# Side-chain preferences of a minibinder against GemA

## The target and its site

The target is the regulatory protein GemA from Comamonadaceae, possibly a single domain of it. Its site centers on a helix bearing both nonpolar and basic side chains, flanked by a proline-rich N-terminal stretch and a second loop.

Target sequence: MNAPETVNKKPFPKVPAPSSWDATRKRELGLIHMAKAHLGLSREDYEFVIGKVTGTTKTSAADLTHPERELLLQHFKRMGFKVQAKAGAKPLDSRQHKKLRAMWYALAEVGAVERPDSAIDCDRAVEAWAKRQGNGNKVGHIDALRFADSQQLNWLIEEMKAWGQRVKARID

The binder has 83 residues and presents an N-terminal loop and two helices to this site.

Starting sequence: SPNLMFTGDEADMAQAQYNKFVEEALQKAYAEAQANVMQGGDNLSPEQQAQYEQIFKDYEEKALDKFEDYMEEVAKEKRRAAQ

Predicted complex (target, then binder):
Amino acid sequence: MNAPETVNKKPFPKVPAPSSWDATRKRELGLIHMAKAHLGLSREDYEFVIGKVTGTTKTSAADLTHPERELLLQHFKRMGFKVQAKAGAKPLDSRQHKKLRAMWYALAEVGAVERPDSAIDCDRAVEAWAKRQGNGNKVGHIDALRFADSQQLNWLIEEMKAWGQRVKARID
Amino acid sequence: SPNLMFTGDEADMAQAQYNKFVEEALQKAYAEAQANVMQGGDNLSPEQQAQYEQIFKDYEEKALDKFEDYMEEVAKEKRRAAQ
């Protein structure tokens, strides 16, 4: 019964963003632009490569379909684009990151996930799982575990705790 | 030519920066669409739907341009540090 004081204003419509803003497309476009920088391509060479590799007249990666972006990324990899393995990388070090890792090992003990070979591999597995979680309407999407804030990490801890309870892992 | 390699941390940070530019662009696109296309509500004519989609495309292109500039500065700094 408690309507807001501005009830006479029509709320802005919740028209969803066009499908061109989906998460896979965003990730692929980010990688394509990283590859352009990595390879040192001029704008002209970059635009030429797009058309040549995709077999289209397109010159912007934003206009490519998913299969076309995959072809372009494969070509950039053949040209030498790669992300170097993290030199001197170490496991994530905060209390919340350590908790997630311990819980992941507990899930592995009951066979719910593959046991990681190292703490670094464990953090990567937790990150892959975290990216697949539906968005937290409450905490936003998590693109990388190292950049998750404390509220996002706590939400992941609670989600993993619920998972452990369902599979009867020893999680505390 | 020069082998400019990004570490996994640098790639993750670049992806996070890209996502930030895209989120900012999305908010601006919604604001412009609300102000300029949806004055009569959310029942869009075919012309209004095309205009709506173009607003989002324009803001995405701006976000991609910002990200390209960011990556070029990162690459320049890496080259300078390697000298």

All structures and binding effects here are computed by a structure prediction model, not measured. Each candidate is built on, and compared with, the best design so far, called the baseline.

## Helix 1 and the N-terminal loop

Y18->R replaces a helix 1 tyrosine that lies against target K26 and G30. Predicted binding is reduced. The model cannot place this candidate reliably, so its contacts are unknown, but a positive charge plausibly suits the surroundings of target R25, K26 and R27 less well than an aromatic ring.

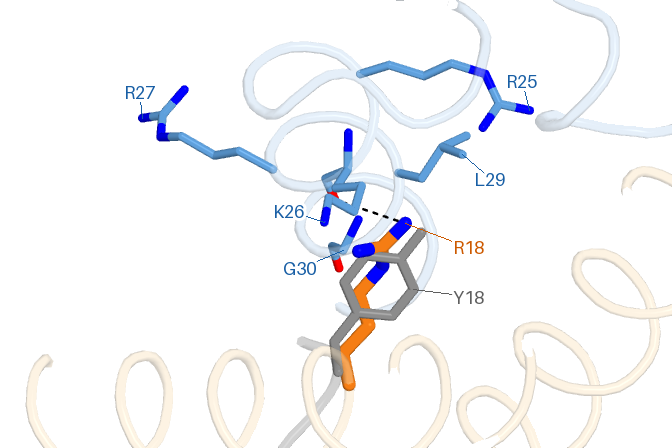
Y18->R near target R25, K26, R27 and G30, with the old side chain gray, the new one orange and target residues blue. In every panel, a dashed line is a polar contact in that particular model; the discussion ignores those that don't recur across predictions.

V22->A shortens a helix 1 side chain that touches target W21 and K26. The candidate is more likely to bind, by the model, and becomes the baseline. Alanine keeps only the W21 contact, while binder Q15 gains a hydrogen bond to the target K26 backbone and several other contacts rearrange. The smaller residue may let the helix settle more comfortably.

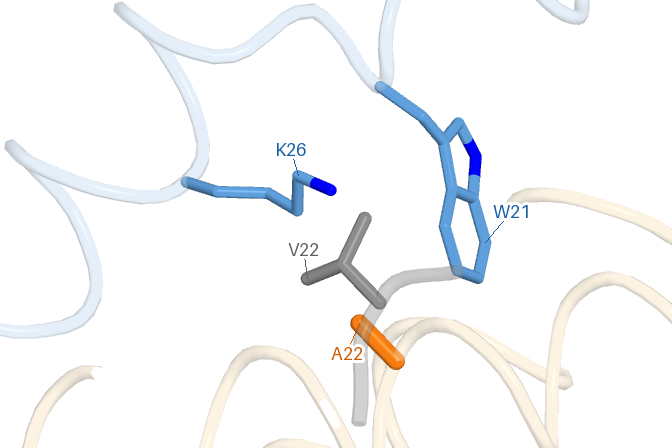
V22->A beside target W21 and K26.

M5->P changes a loop residue resting on target K82 and Q84, and Q34->R changes a helix 1 residue with no stable partner. The pair is computed to be favorable, and both are kept. Proline meets target H38 and Q84, binder N3 gains a hydrogen bond to the target A37 backbone, and arginine only grazes target N8 and F12. Proline may steady the loop, although its effect is not isolated.

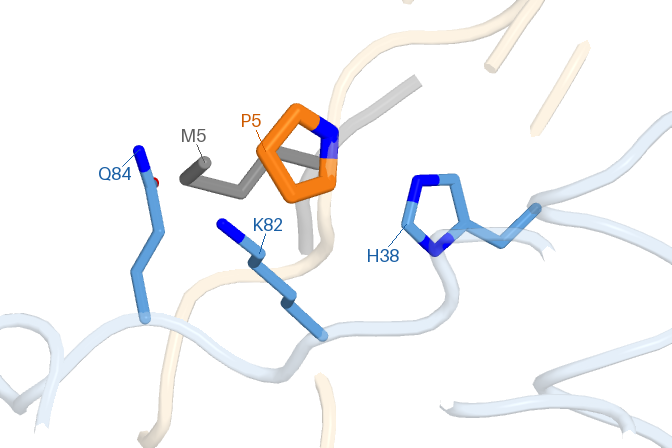
M5->P with target H38, K82 and Q84.

## Helix 2 and the far end of helix 1

R34->E reverses the charge near target N8 and F12, while Y52->Q removes a helix 2 ring that contacts target V15 and hydrogen-bonds to its backbone. Predicted binding is essentially unchanged, and the baseline stays. Glutamate finds no lasting partner and glutamine scarcely reaches V15. Binder F56 now contacts that valine, which may compensate.

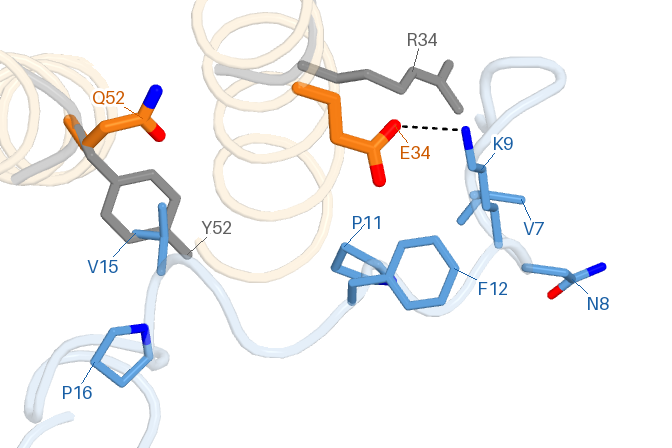
Y52->Q and R34->E with target N8, F12, V15 and P16.

Y30->Q replaces a helix 1 tyrosine hydrogen-bonded to the target A17 backbone, and M71->L replaces a helix 2 methionine lying on target M34 and A37. Superior by the score, this candidate becomes the baseline. Glutamine touches target V15 and bonds to its backbone, while leucine adds target H33 to the methionine's partners. Leucine may fit the target helix more snugly, but either replacement could be responsible.

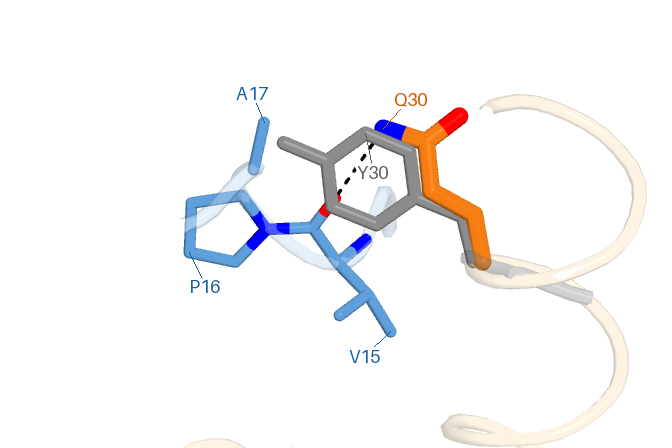
Y30->Q near target V15, P16 and A17, with the old binder overlaid on the new pose.

E60->I and E61->S remove adjacent acids from helix 2. Binder E60 rests on target W21 and forms a salt bridge with target R25, whereas binder E61 sits near the like charge of target D63. Predicted binding is sharply reduced. Isoleucine still touches W21, but the salt bridge is gone, the pose shifts, and binder Q15 and Q30 lose their hydrogen bonds to the target backbone. Losing the charge pair probably outweighs any relief of repulsion.

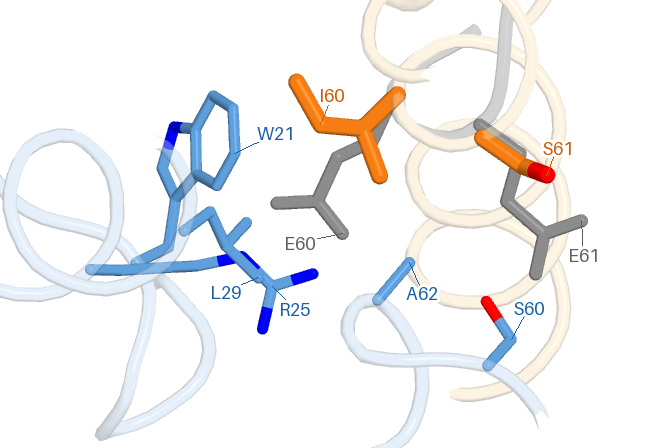
E60->I and E61->S with target W21, R25, S60 and A62.

## The start of helix 1 and the interface rim

D9->M and A11->L alter helix 1, where the aspartate lightly touches target K86 and R146 and the alanine contacts target V83. The score is about level, so neither is kept. Methionine has no consistent partner, and leucine reaches target M34 and F81. Binder G8 loses its backbone hydrogen bond to target Q84, possibly canceling the added packing.

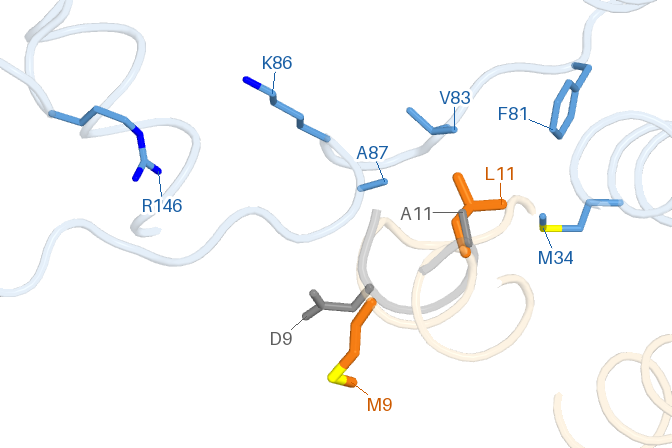
A11->L and D9->M with target M34, F81, V83, K86 and R146.

G8->H and A33->H place histidines in helix 1, where the glycine pairs backbone to backbone with target Q84 and the alanine touches target V15. The model finds binding about as likely as before, and the baseline stands. Both contacts survive, and binder H8 adds packing and hydrogen bonds, the latter to target D121 and R124. Losses elsewhere, including binder E60 against target W21, may offset these gains.

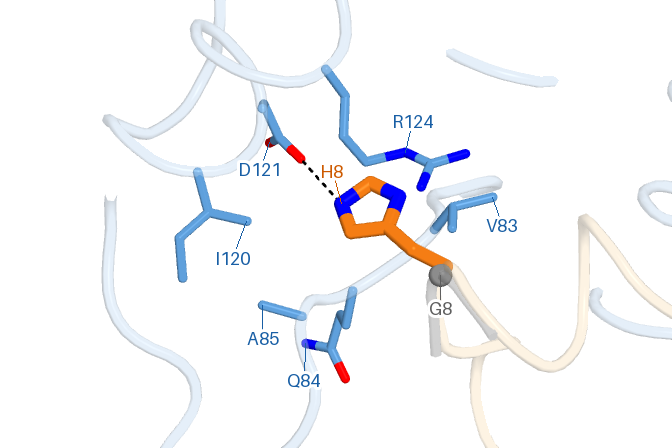
G8->H with target V83, Q84, D121 and R124, the old binder superimposed on the new pose.

L4->I changes a loop residue that skims target H38, and E61->N removes the helix 2 acid near target D63. The pair is computed to be neutral and is not retained. Isoleucine remains marginal, and asparagine just reaches target S60 and A62. The like-charge pairing therefore seems to cost little.

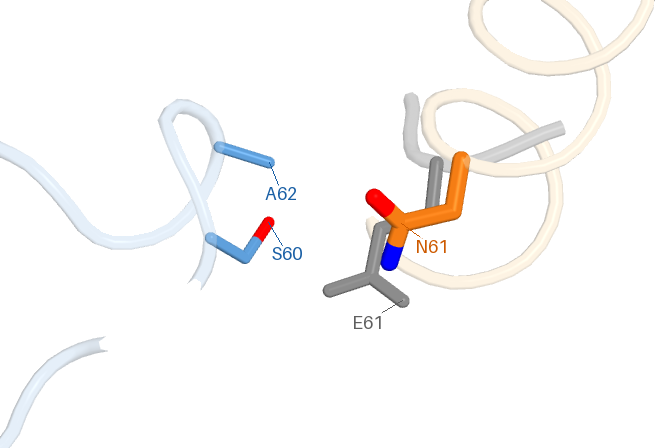
E61->N beside target S60 and A62.

In helix 1, D12->N replaces the salt-bridge partner of target K86, and A16->Q lengthens a residue in faint contact with target D143. Predicted binding holds steady, leaving the baseline in place. Asparagine brushes target R146 and glutamine brushes target F147. The lost bridge appears dispensable, perhaps because water competes for these charges.

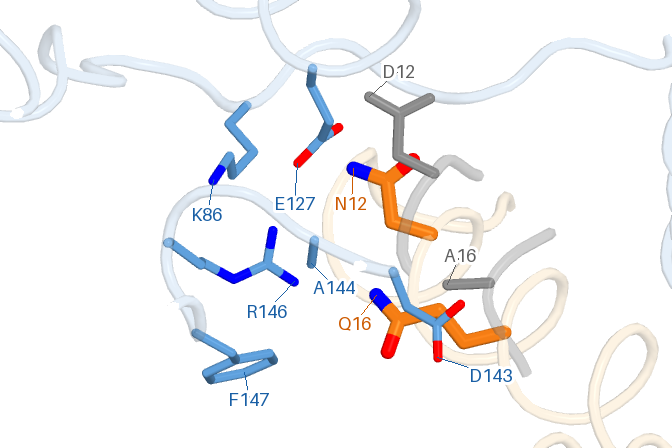
D12->N and A16->Q with target K86, D143, R146 and F147.

## Nonpolar contacts

F67->L and L71->N change helix 2, where the phenylalanine covers target G30, H33 and M34 and the leucine covers target H33, M34 and A37. The candidate is inferior by the score. Binder L67 retains only H33, while binder N71 touches A37 and hydrogen-bonds to the H33 backbone. Neither reaches M34, so reduced nonpolar coverage is a likely cause, though the two effects cannot be separated.

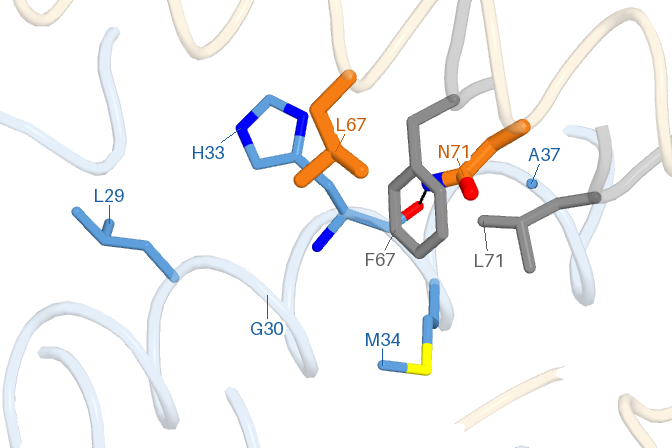
L71->N and F67->L against target G30, H33, M34 and A37.

L26->N replaces a helix 1 leucine on target A17 and W21, and F56->W enlarges a helix 2 ring on target V15, A17, P18 and W21. There is little change in predicted binding, and neither is adopted. Tryptophan holds P18 and W21, asparagine hardly meets W21, and binder Q30 and M38 release V15. This target loop seems to accept several packing arrangements.

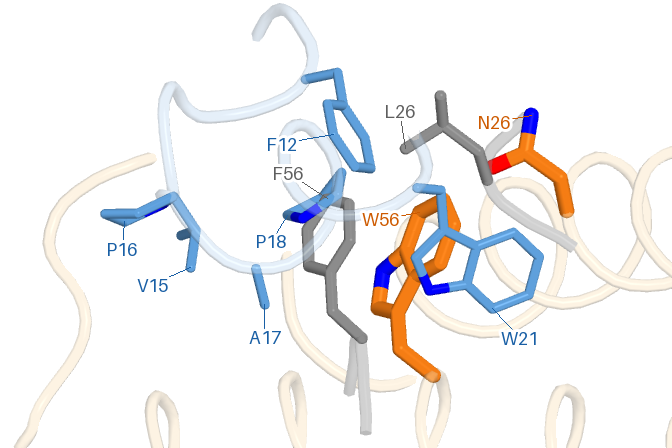
F56->W and L26->N with target V15, A17, P18 and W21.

F6->I and F56->I trade rings for branched side chains. In the binder loop, F6 lies on target M34 and H38 and pairs with the target Q84 backbone, while binder F56 contacts target V15, A17, P18 and W21. The candidate roughly ties with the baseline and is set aside. Binder I6 keeps only the backbone bond, and I56 only W21. The contacts do not explain why the lost packing is tolerated.

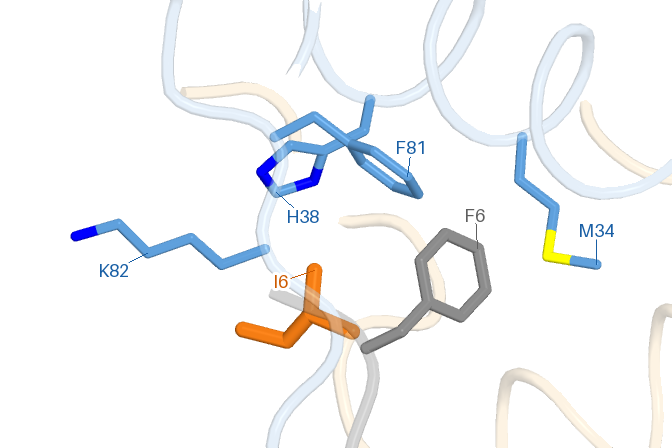
F6->I near target M34, H38, F81 and K82.

## Hydrogen bonds and charge pairs

P5->S replaces the loop proline on target H38, and Q15->Y replaces the helix 1 glutamine bonded to the target K26 backbone. By the model, this candidate is less likely to bind. Serine contacts target Q84, and tyrosine exchanges the hydrogen bond for packing against target R27, L31, M34 and F147. A looser loop or a bulky ring could be responsible, as binder N3, A14 and L26 all lose contacts.

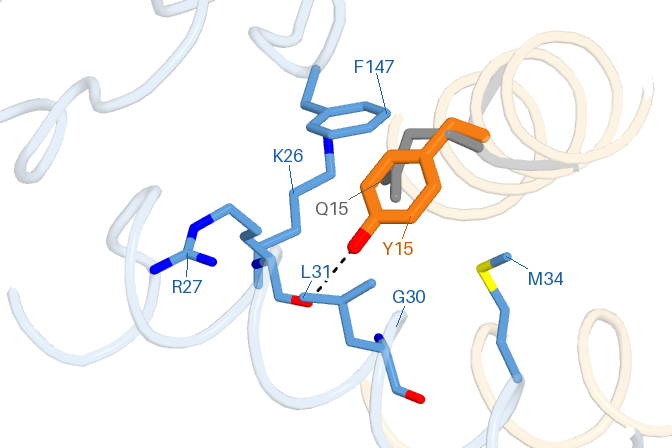
Q15->Y with target K26, R27, L31, M34 and F147, the old binder overlaid on the new pose.

D12->E lengthens the helix 1 acid paired with target K86. The computed effect is negligible, and aspartate stays. Glutamate makes no persistent contact, again suggesting that this bridge contributes little.

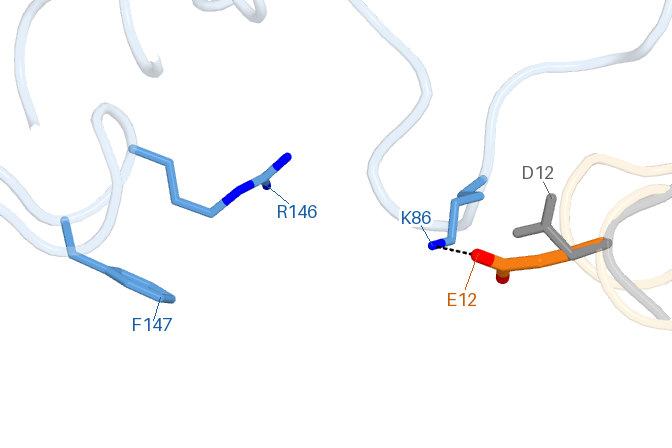
D12->E near target K86, R146 and F147.

Q30->Y restores the starting tyrosine where glutamine touches and hydrogen-bonds to target V15. Alongside it, E68->D shortens a helix 2 acid that lies on target H33 and pairs with target K36. Predicted binding is improved, and both enter the baseline. Tyrosine only skirts target V15, P16 and A17, while aspartate keeps the salt bridge and gains a hydrogen bond to H33. The shorter acid may fit this polar pair better, but it is not tested alone.

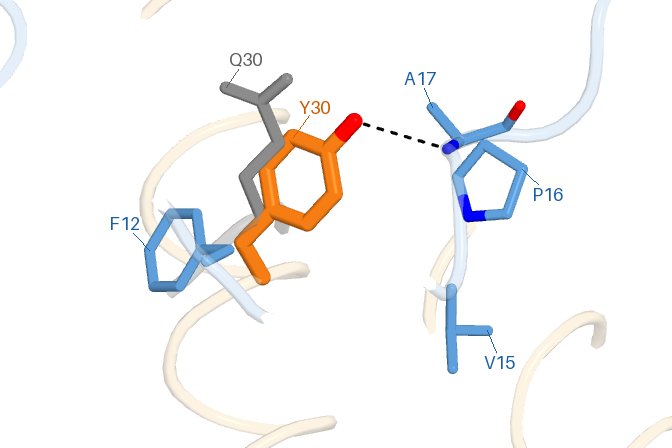
Q30->Y with target F12, V15, P16 and A17.

N3->T replaces a loop asparagine hydrogen-bonded to target A37 and H38, and E60->V replaces the helix 2 glutamate that contacts target W21 and R25. The combination is computed to be strongly unfavorable. Threonine touches H38 without the hydrogen bonds, and valine touches W21 without the R25 salt bridge. Both losses may matter, although the similar result with E60->I points toward the missing charge.

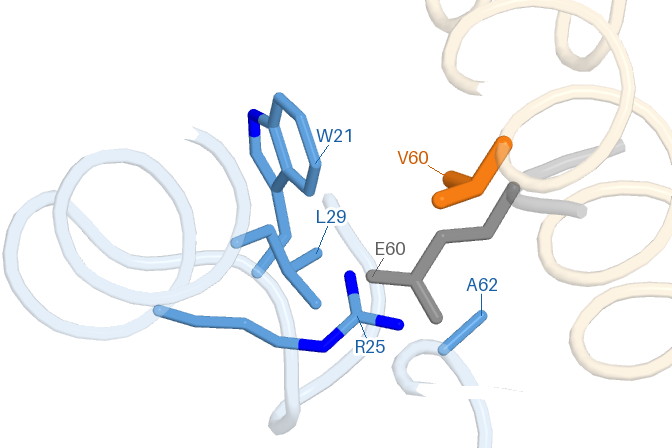
E60->V with target W21, R25, L29 and A62.

## The whole interface

The best design carries M5->P, V22->A, Q34->R, E68->D and M71->L, with tyrosine back at position 30. Its predicted binding is far better than that of the start, and its interface is modeled with confidence.

Final sequence: SPNLPFTGDEADMAQAQYNKFAEEALQKAYAEARANVMQGGDNLSPEQQAQYEQIFKDYEEKALDKFDDYLEEVAKEKRRAAQ

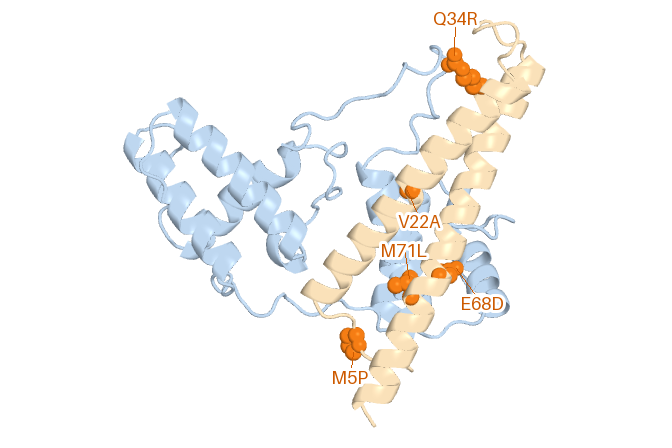
The final complex, with the target pale blue, the binder pale orange and side chains that differ from the start as orange spheres.

The predictions favor nonpolar coverage of the target helix from G30 to A37, supplied by binder F67 and L71, with acids on either side: binder E60 for target R25, and binder D68 for target H33 and K36. On helix 1 they favor tyrosine over arginine at position 18 and a small residue at 22. The preferred design also has binder N3 and Q15 hydrogen-bonded to the target backbone, and proline at 5 beside target H38. Of these preferences, only those at 18 and 22 rest on single replacements.

The model disfavors candidates with a nonpolar residue at binder position 60, a smaller residue at 67 combined with a polar one at 71, or serine at 5 combined with tyrosine at 15. It tolerates the replacements tried at binder positions 12, 52 and 56, and added contacts around 8 and 11 bring no net predicted gain.